# Reading a minibinder interface on a tetratricopeptide repeat protein

The surface this binder covers is mostly helical, with a few loops. It mixes exposed aliphatic and aromatic side chains with polar and acidic ones. The target is a tetratricopeptide repeat protein, or possibly one domain of it, and the binder is a 71-residue minibinder that meets it mainly through its second and third helices.

Target sequence: MDGETCLRQAYEAIYQGDFESAVHWFGQAIEIEPENAAYYHSGSITCARSGKLSLALTYAHRAVELKPNDPIYMLNLRVIMSKARIANARHLLAGDSPDVEKSIALLKEASQLDPLSAEANLLLGILYRMQRNYKLALDCLRNALQLEPQHEEAKRLLHEVRAERRRLLKQQYSHYHSRRNR

Starting binder: MAEEIERLLKRLRELAEESGKYEHQGLFLDQLDERAKRAKNNPKAQKALIKVLRIFVKYLEKEVEEAERKR

The predicted pose of the binder on its target:
Amino acid sequence: MDGETCLRQAYEAIYQGDFESAVHWFGQAIEIEPENAAYYHSGSITCARSGKLSLALTYAHRAVELKPNDPIYMLNLRVIMSKARIANARHLLAGDSPDVEKSIALLKEASQLDPLSAEANLLLGILYRMQRNYKLALDCLRNALQLEPQHEEAKRLLHEVRAERRRLLKQQYSHYHSRRNR
Amino acid sequence: MAEEIERLLKRLRELAEESGKYEHQGLFLDQLDERAKRAKNNPKAQKALIKVLRIFVKYLEKEVEEAERKR
Repeated sequence: MDGETCLRQAYEAIYQGDFESAVHWFGQAIEIEPENAAYYHSGSITCARSGKLSLALTYAHRAVELKPNDPIYMLNLRVIMSKARIANARHLLAGDSPDVEKSIALLKEASQLDPLSAEANLLLGILYRMQRNYKLALDCLRNALQLEPQHEEAKRLLHEVRAERRRLLKQQYSHYHSRRNR
Repeated sequence: MAEEIERLLKRLRELAEESGKYEHQGLFLDQLDERAKRAKNNPKAQKALIKVLRIFVKYLEKEVEEAERKR
């Protein structure tokens, strides 16, 4: 069996929505032709869709290594690096003692790596809301909605943050004008 | 900027077909199409996407020119 036959099997699996089988077939194509950058490139995309970010990074790096001046392979690597930053930030936030500061730094890097990442903007909005930085939270949530206008979580969060900001401003105004404090 | 993105995506598909060596064109191009749809209402995202698409078009134009010289 040659690499092109394995590649055809990978595409058939993708067509059927079986990304696990597709990852297997890209692995077989790579074993047959280990210096074929295109197999690593397409394998990395498929691995990322399957949730295998560590393998996706390995494949994307190898494609760039094999063809270091190919901007398509470099863009794909940047997109996968962005996804990995987001996954790391989510992991840091899921623990018993969330590291909000490091998570913000990772998500900023993710947004720089992939400026079209709605997920990075969404998470930044959530974290800025947690810091009560409502201006930055709203900016990030609006960016996420501009990137994905039908994103229901971003719509809900935007509404919630606007309400929280209004309550804070109303509370400050009522305190300033309270006759009890004159 | 939406019209420019559509023009660049069309050009990119034409160049990918002309090159004949773009083995995984569907997967990558589908991702770019989805990104273009997501960027529709975001000028910052549109500017970033245009910059990326111009790099790809220039790269594939160079690949086609090199293939023609080798004929």

All structures and binding outcomes here are computed predictions, not measurements. Each variant is built on the best design so far, the incumbent, and compared with it. Mutations always refer to the binder.

## E23R

The binder's Glu23, in helix 2, sits near the target's Glu4, pairing two negative charges. With E23R introduced, the predicted verdict for binding is a large improvement.

Arg23 makes no steady target contact, so relief of repulsion is the likely benefit. Elsewhere, the binder's Lys21 gains a salt bridge to the target's Asp70, and its Leu60 settles against the target's Ile72. This variant becomes the incumbent.

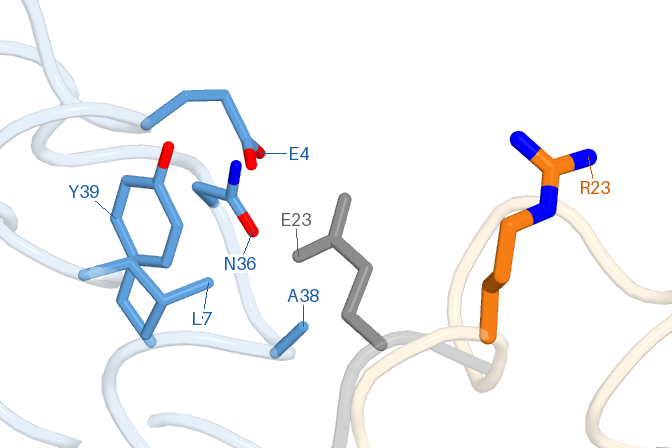
E23R near the target's Glu4, Leu7 and Tyr39, with the old side chain gray, the new one orange and target residues blue. These views use one predicted model apiece and draw its polar contacts as dashes; some don't hold up in repeat predictions, and the text doesn't count them.

## Y22D/F56N

The binder's Tyr22 hydrogen-bonds to the target's Asp70 and rests on Ile72 and Tyr73. Phe56, in binder helix 3, covers the target's Pro71, Ile72 and Leu75. This variant's affinity is estimated to be lower than the incumbent's.

Asp22 has no lasting contact, and Asn56 reaches only the target's Ile72, packing there and hydrogen-bonding to its backbone. Small polar groups probably cover this greasy patch poorly, though either mutation could be responsible.

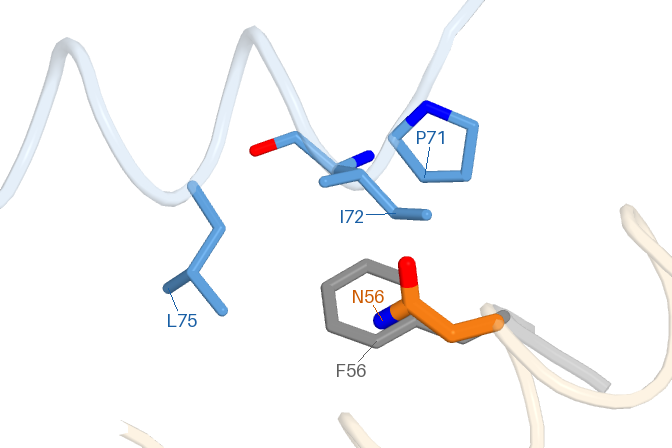
F56N beside the target's Pro71, Ile72 and Leu75.

## K21I/Q31M

In binder helix 2, Lys21 forms a salt bridge with the target's Asp70 while lying near its like-charged Lys67, and Gln31 leans on the target's Ile45. For K21I/Q31M, the model expects binding to fall.

Ile21 loses touch with the target, as does the neighboring Tyr22, while Met31 moves onto the target's Val79. Losing these contacts around Asp70 may be the cost, but the two mutations cannot be separated.

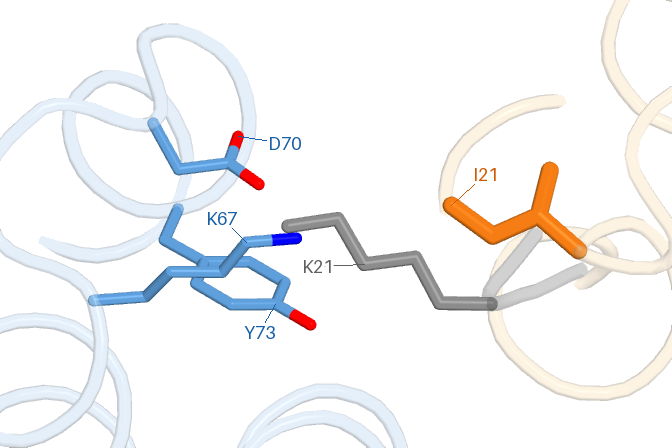
K21I with the target's Lys67, Asp70 and Tyr73.

## Y22F/L32T

This pair removes the hydroxyl from the binder's Tyr22, which bonds to the target's Asp70, and replaces Leu32, which only grazes the target's Leu75. With both in place, predicted binding is plausibly far worse.

No reliable pose emerges, so there are no new contacts to read. The missing hydrogen bond could matter, as could threonine's poor fit in a helix.

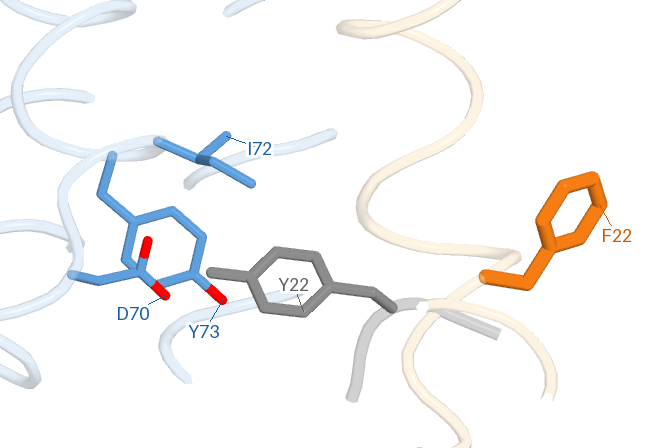
Y22F with the target's Asp70, Ile72 and Tyr73.

## R38W/N42S

The binder's Arg38, late in helix 2, packs against the target's Leu147 and forms a salt bridge with Glu148. Asn42, in the following binder loop, hydrogen-bonds to the target's Gln146. The variant probably binds worse, going by the prediction.

Trp38 lies against the target's Glu148 but cannot pair with its charge, a likely penalty. Ser42 of the binder touches the target's Gln146 and bonds to its backbone.

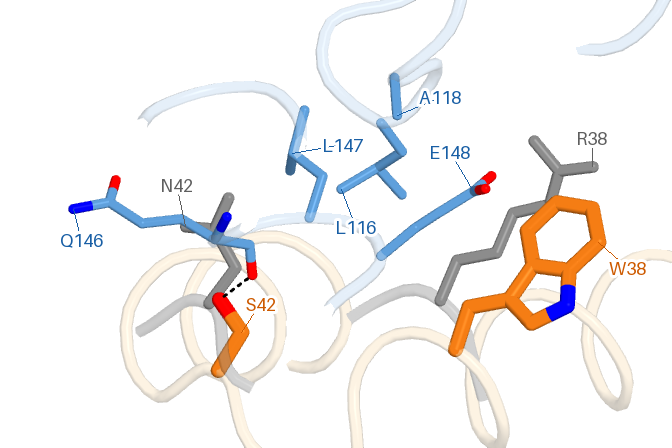
R38W/N42S with the target's Gln146, Leu147 and Glu148.

## Y22E

Here the binder's Tyr22 changes alone, putting an acid in place of the ring that contacts the target's Asp70, Ile72 and Tyr73. The computed verdict for binding is impairment.

Glu22 finds no steady partner, and the binder's Lys21 loses its salt bridge. As with aspartate, a negative charge seems a poor substitute for an aromatic ring so close to the target's Asp70.

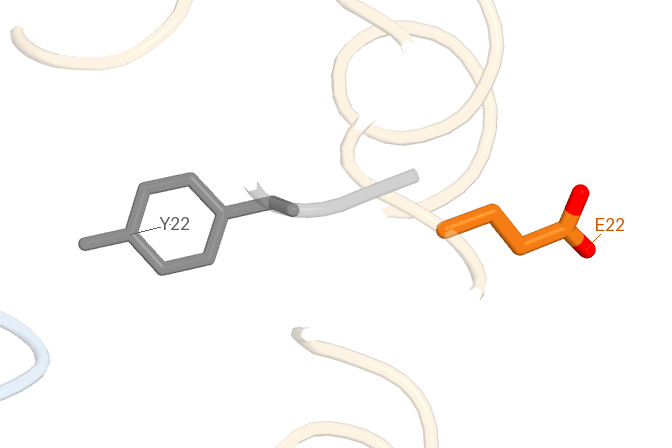
Y22E, with the old binder laid onto the new pose and no target residue near enough to draw.

## Q25H

Gln25, in binder helix 2, hydrogen-bonds to the target's Ser42. The Q25H variant's estimated affinity is far below the incumbent's.

The complex cannot be modelled with confidence. Histidine may fail to reproduce glutamine's hydrogen bond in this setting, but without a pose the cause stays open.

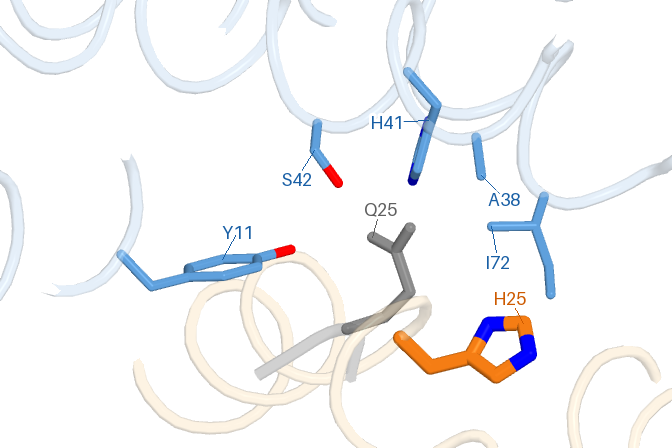
Q25H with the target's Tyr11, His41, Ser42 and Ile72.

## H24Y/N41L

The binder's His24, in helix 2, makes a backbone hydrogen bond to the target's Tyr11, and its loop residue Asn41 brushes the target's Gln146 and Pro149. The model expects binding to fall with this pair.

Tyr24 keeps the backbone bond, packs on the target's Glu4 and Leu7, and hydrogen-bonds to Glu4. Leu41 scarcely reaches the target's Pro149. These contacts do not explain the decline, a reminder that extra contacts need not help.

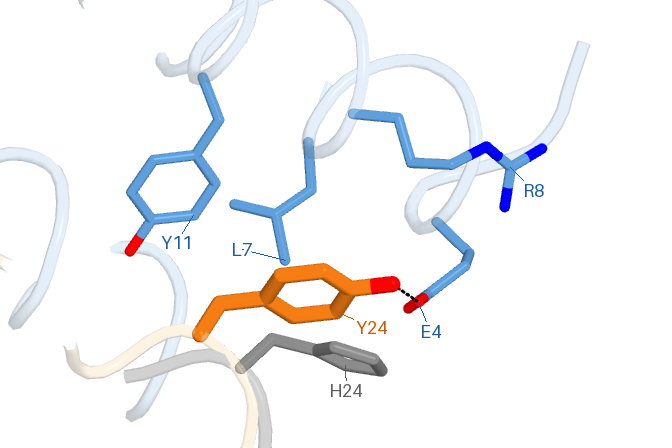
H24Y with the target's Glu4, Leu7, Arg8 and Tyr11.

## N42S

The binder's Asn42, hydrogen-bonded to the target's Gln146, is now shortened on its own. With N42S in place, the modelled binder plausibly binds better.

The new serine bonds to the backbone of the target's Gln146 and packs on Pro149, while the binder's Lys44 gains a hydrogen bond to Gln146. A smaller polar side chain may let the loop sit closer. N42S is carried forward, and its result points to R38W as the liability in the earlier pair.

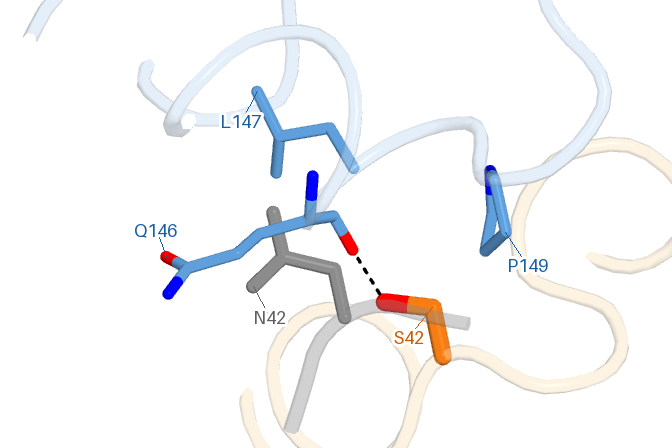
N42S with the target's Gln146, Leu147 and Pro149.

## L27E/K44L

Leu27, in binder helix 2, nestles among the target's Tyr11, Ile14, Ser42 and Ile45. Lys44, in binder helix 3, rests on and hydrogen-bonds to the target's Gln146. The prediction is that this variant probably binds far worse.

It yields no trustworthy pose. A carboxylate in a largely hydrophobic pocket should be costly, and leucine cannot make lysine's hydrogen bond, so both mutations are suspect.

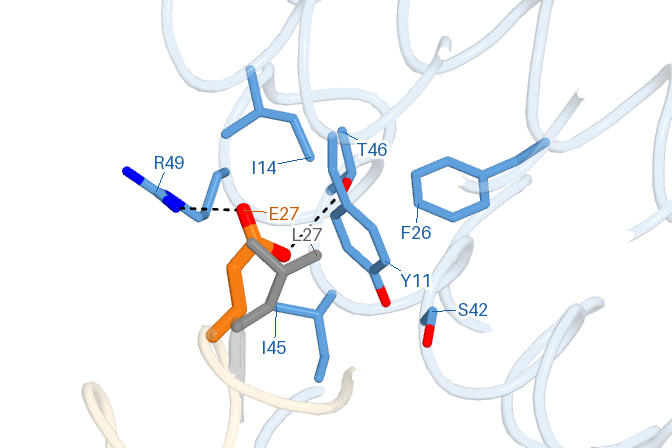
L27E among the target's Tyr11, Ile14, Phe26, Ser42 and Ile45.

## F56L

The binder's Phe56 spans the target's Pro71, Ile72 and Leu75. If F56L is introduced, the predicted verdict for binding is essentially no change.

Leu56 still covers the target's Pro71 and Ile72 but lets go of Leu75. Hydrophobic character seems to matter more here than the aromatic ring itself. The incumbent keeps its phenylalanine.

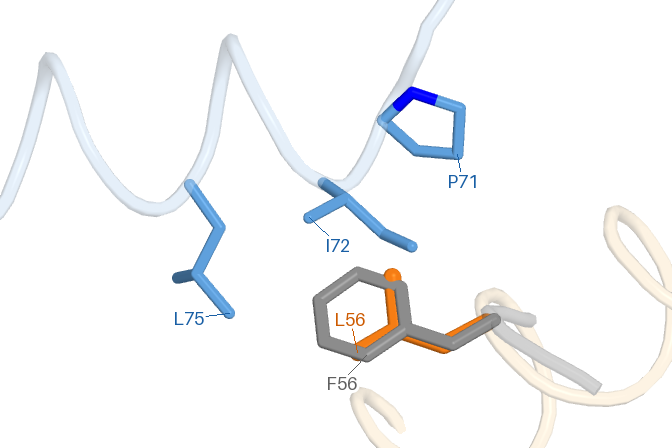
F56L with the target's Pro71, Ile72 and Leu75.

## K44E

This mutation reverses the charge of the binder's Lys44, which bonds to and packs on the target's Gln146. The variant's affinity is estimated to be lower than the incumbent's.

Glu44 holds no steady contact, and the binder's Ser42 loses its hold on the target's Gln146 and Pro149. Lysine's long, hydrogen-bond-donating side chain probably helps seat this whole corner.

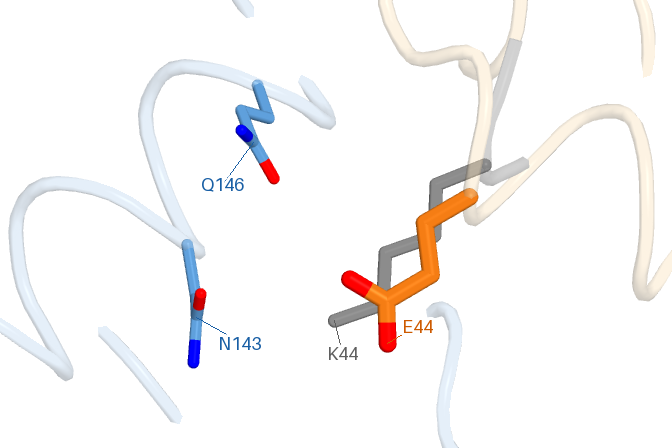
K44E with the target's Asn143 and Gln146.

## L27K

The binder's Leu27, surrounded by the target's Tyr11, Ile14, Ser42 and Ile45, now receives a positive charge. For L27K, the model expects binding to fall sharply.

No dependable pose is found. This time position 27 is isolated, and together with the glutamate variant the result suggests that the pocket resists burying a charge of either sign.

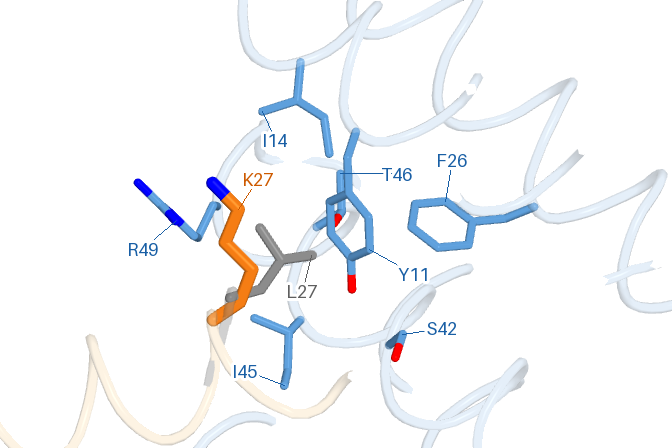
L27K among the target's Tyr11, Ile14, Phe26, Ser42 and Ile45.

## Q25H/Y59H

In the current incumbent, Gln25 hydrogen-bonds to the target's His41. Tyr59, in binder helix 3, bonds to the target's Asp70 and packs on Asp70 and Pro71. With both histidines in place, predicted binding is plausibly better.

His59 preserves those contacts and adds the target's Ile72, which His25 only skims. The binder's Tyr22 leaves the interface, so its contacts appear dispensable in this arrangement.

Q25H alone was strongly disfavored, and it is tempting to credit Y59H. However, the background now includes N42S, and Y59H is not tested alone. Both mutations are carried forward.

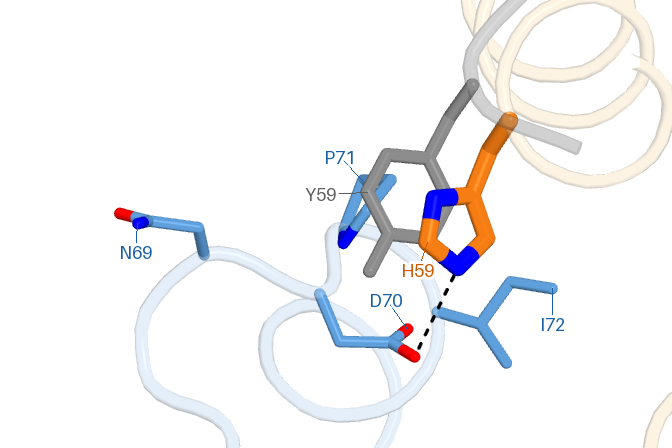
Y59H with the target's Asp70, Pro71 and Ile72.

## Q31F/R54K

The binder's Gln31 lies against the target's Ile45, whereas Arg54, in binder helix 3, has no steady target contact. This variant probably binds better, according to the model.

Phe31 packs on the target's Val79, and Lys54 remains uninvolved. The binder's Gly26 also gains a backbone hydrogen bond to the target's Tyr11. Covering valine with a ring is an appealing explanation, but neither mutation is isolated, and Met31 reached the same valine in a disfavored pair. This variant becomes the incumbent.

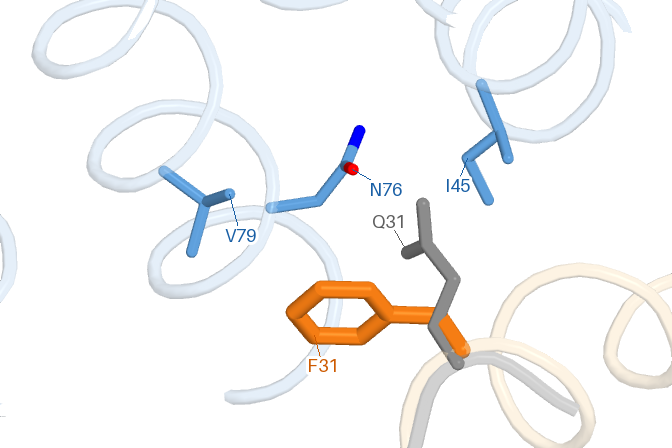
Q31F with the target's Ile45, Asn76 and Val79.

## N41H/V52Q

The binder's Asn41 just brushes the target's Pro149, and Val52, in binder helix 3, is equally marginal at the target's Leu75. With N41H/V52Q introduced, the computed verdict for binding is about no change.

The binder's His41 grazes the target's Pro149 and Gln150, and its Gln52 grazes Leu75 and Leu116. Both positions seem too peripheral for these swaps to matter much, and the incumbent stays.

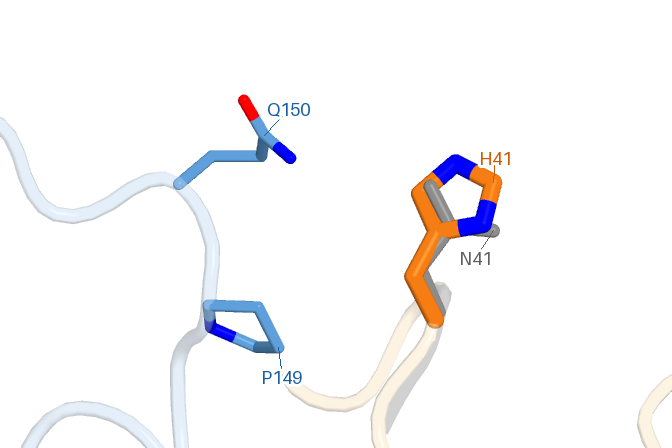
N41H with the target's Pro149 and Gln150.

## The resulting design

The best design overall carries E23R/Q25H/Q31F/N42S/R54K/Y59H. Its interface is modelled with confidence, and it is predicted to bind far better than the starting binder.

Final binder: MAEEIERLLKRLRELAEESGKYRHHGLFLDFLDERAKRAKNSPKAQKALIKVLKIFVKHLEKEVEEAERKR

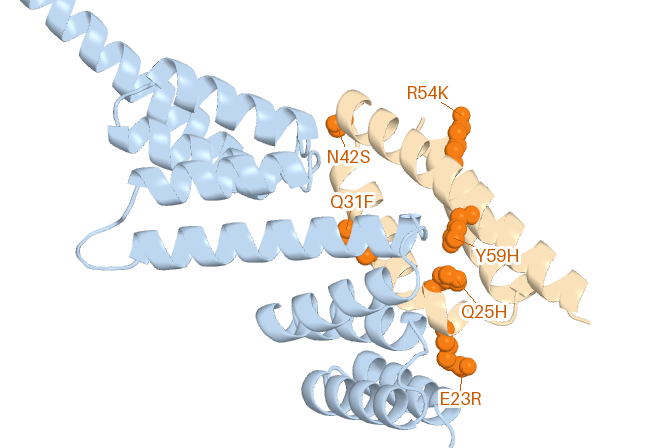
The final complex, with the target pale blue, the binder pale orange and side chains that differ from the start as orange spheres.

## What this target wants from a binder

The predictions favor a hydrophobic center. The binder's Leu27 fills the pocket formed by the target's Tyr11, Ile14, Phe26, Ser42 and Ile45. The binder's Phe28, never varied, covers the target's His41, Ile45, Ile72, Leu75 and Asn76, and its Phe31 extends that coverage to Val79. Binder position 56 does about equally well with phenylalanine or leucine over the target's Pro71 and Ile72.

Around this center, the predictions favor matched polar partners. The binder's Arg35 and Arg38 pair with the target's Asp114 and Glu148, and its His59 hydrogen-bonds to the target's Asp70. Near the target's Gln146, serine is preferred to asparagine at binder position 42, and lysine to glutamate at 44. At binder position 23, arginine is strongly preferred to glutamate, even though it ends up near the target's Arg8.

The changes to avoid, on these predictions, are a charge at binder position 27, acids at 22, 23 or 44, and probably the loss of Arg38's salt bridge. Histidine at 25 calls for caution, since it is favored only in company with His59 and Ser42 on the binder.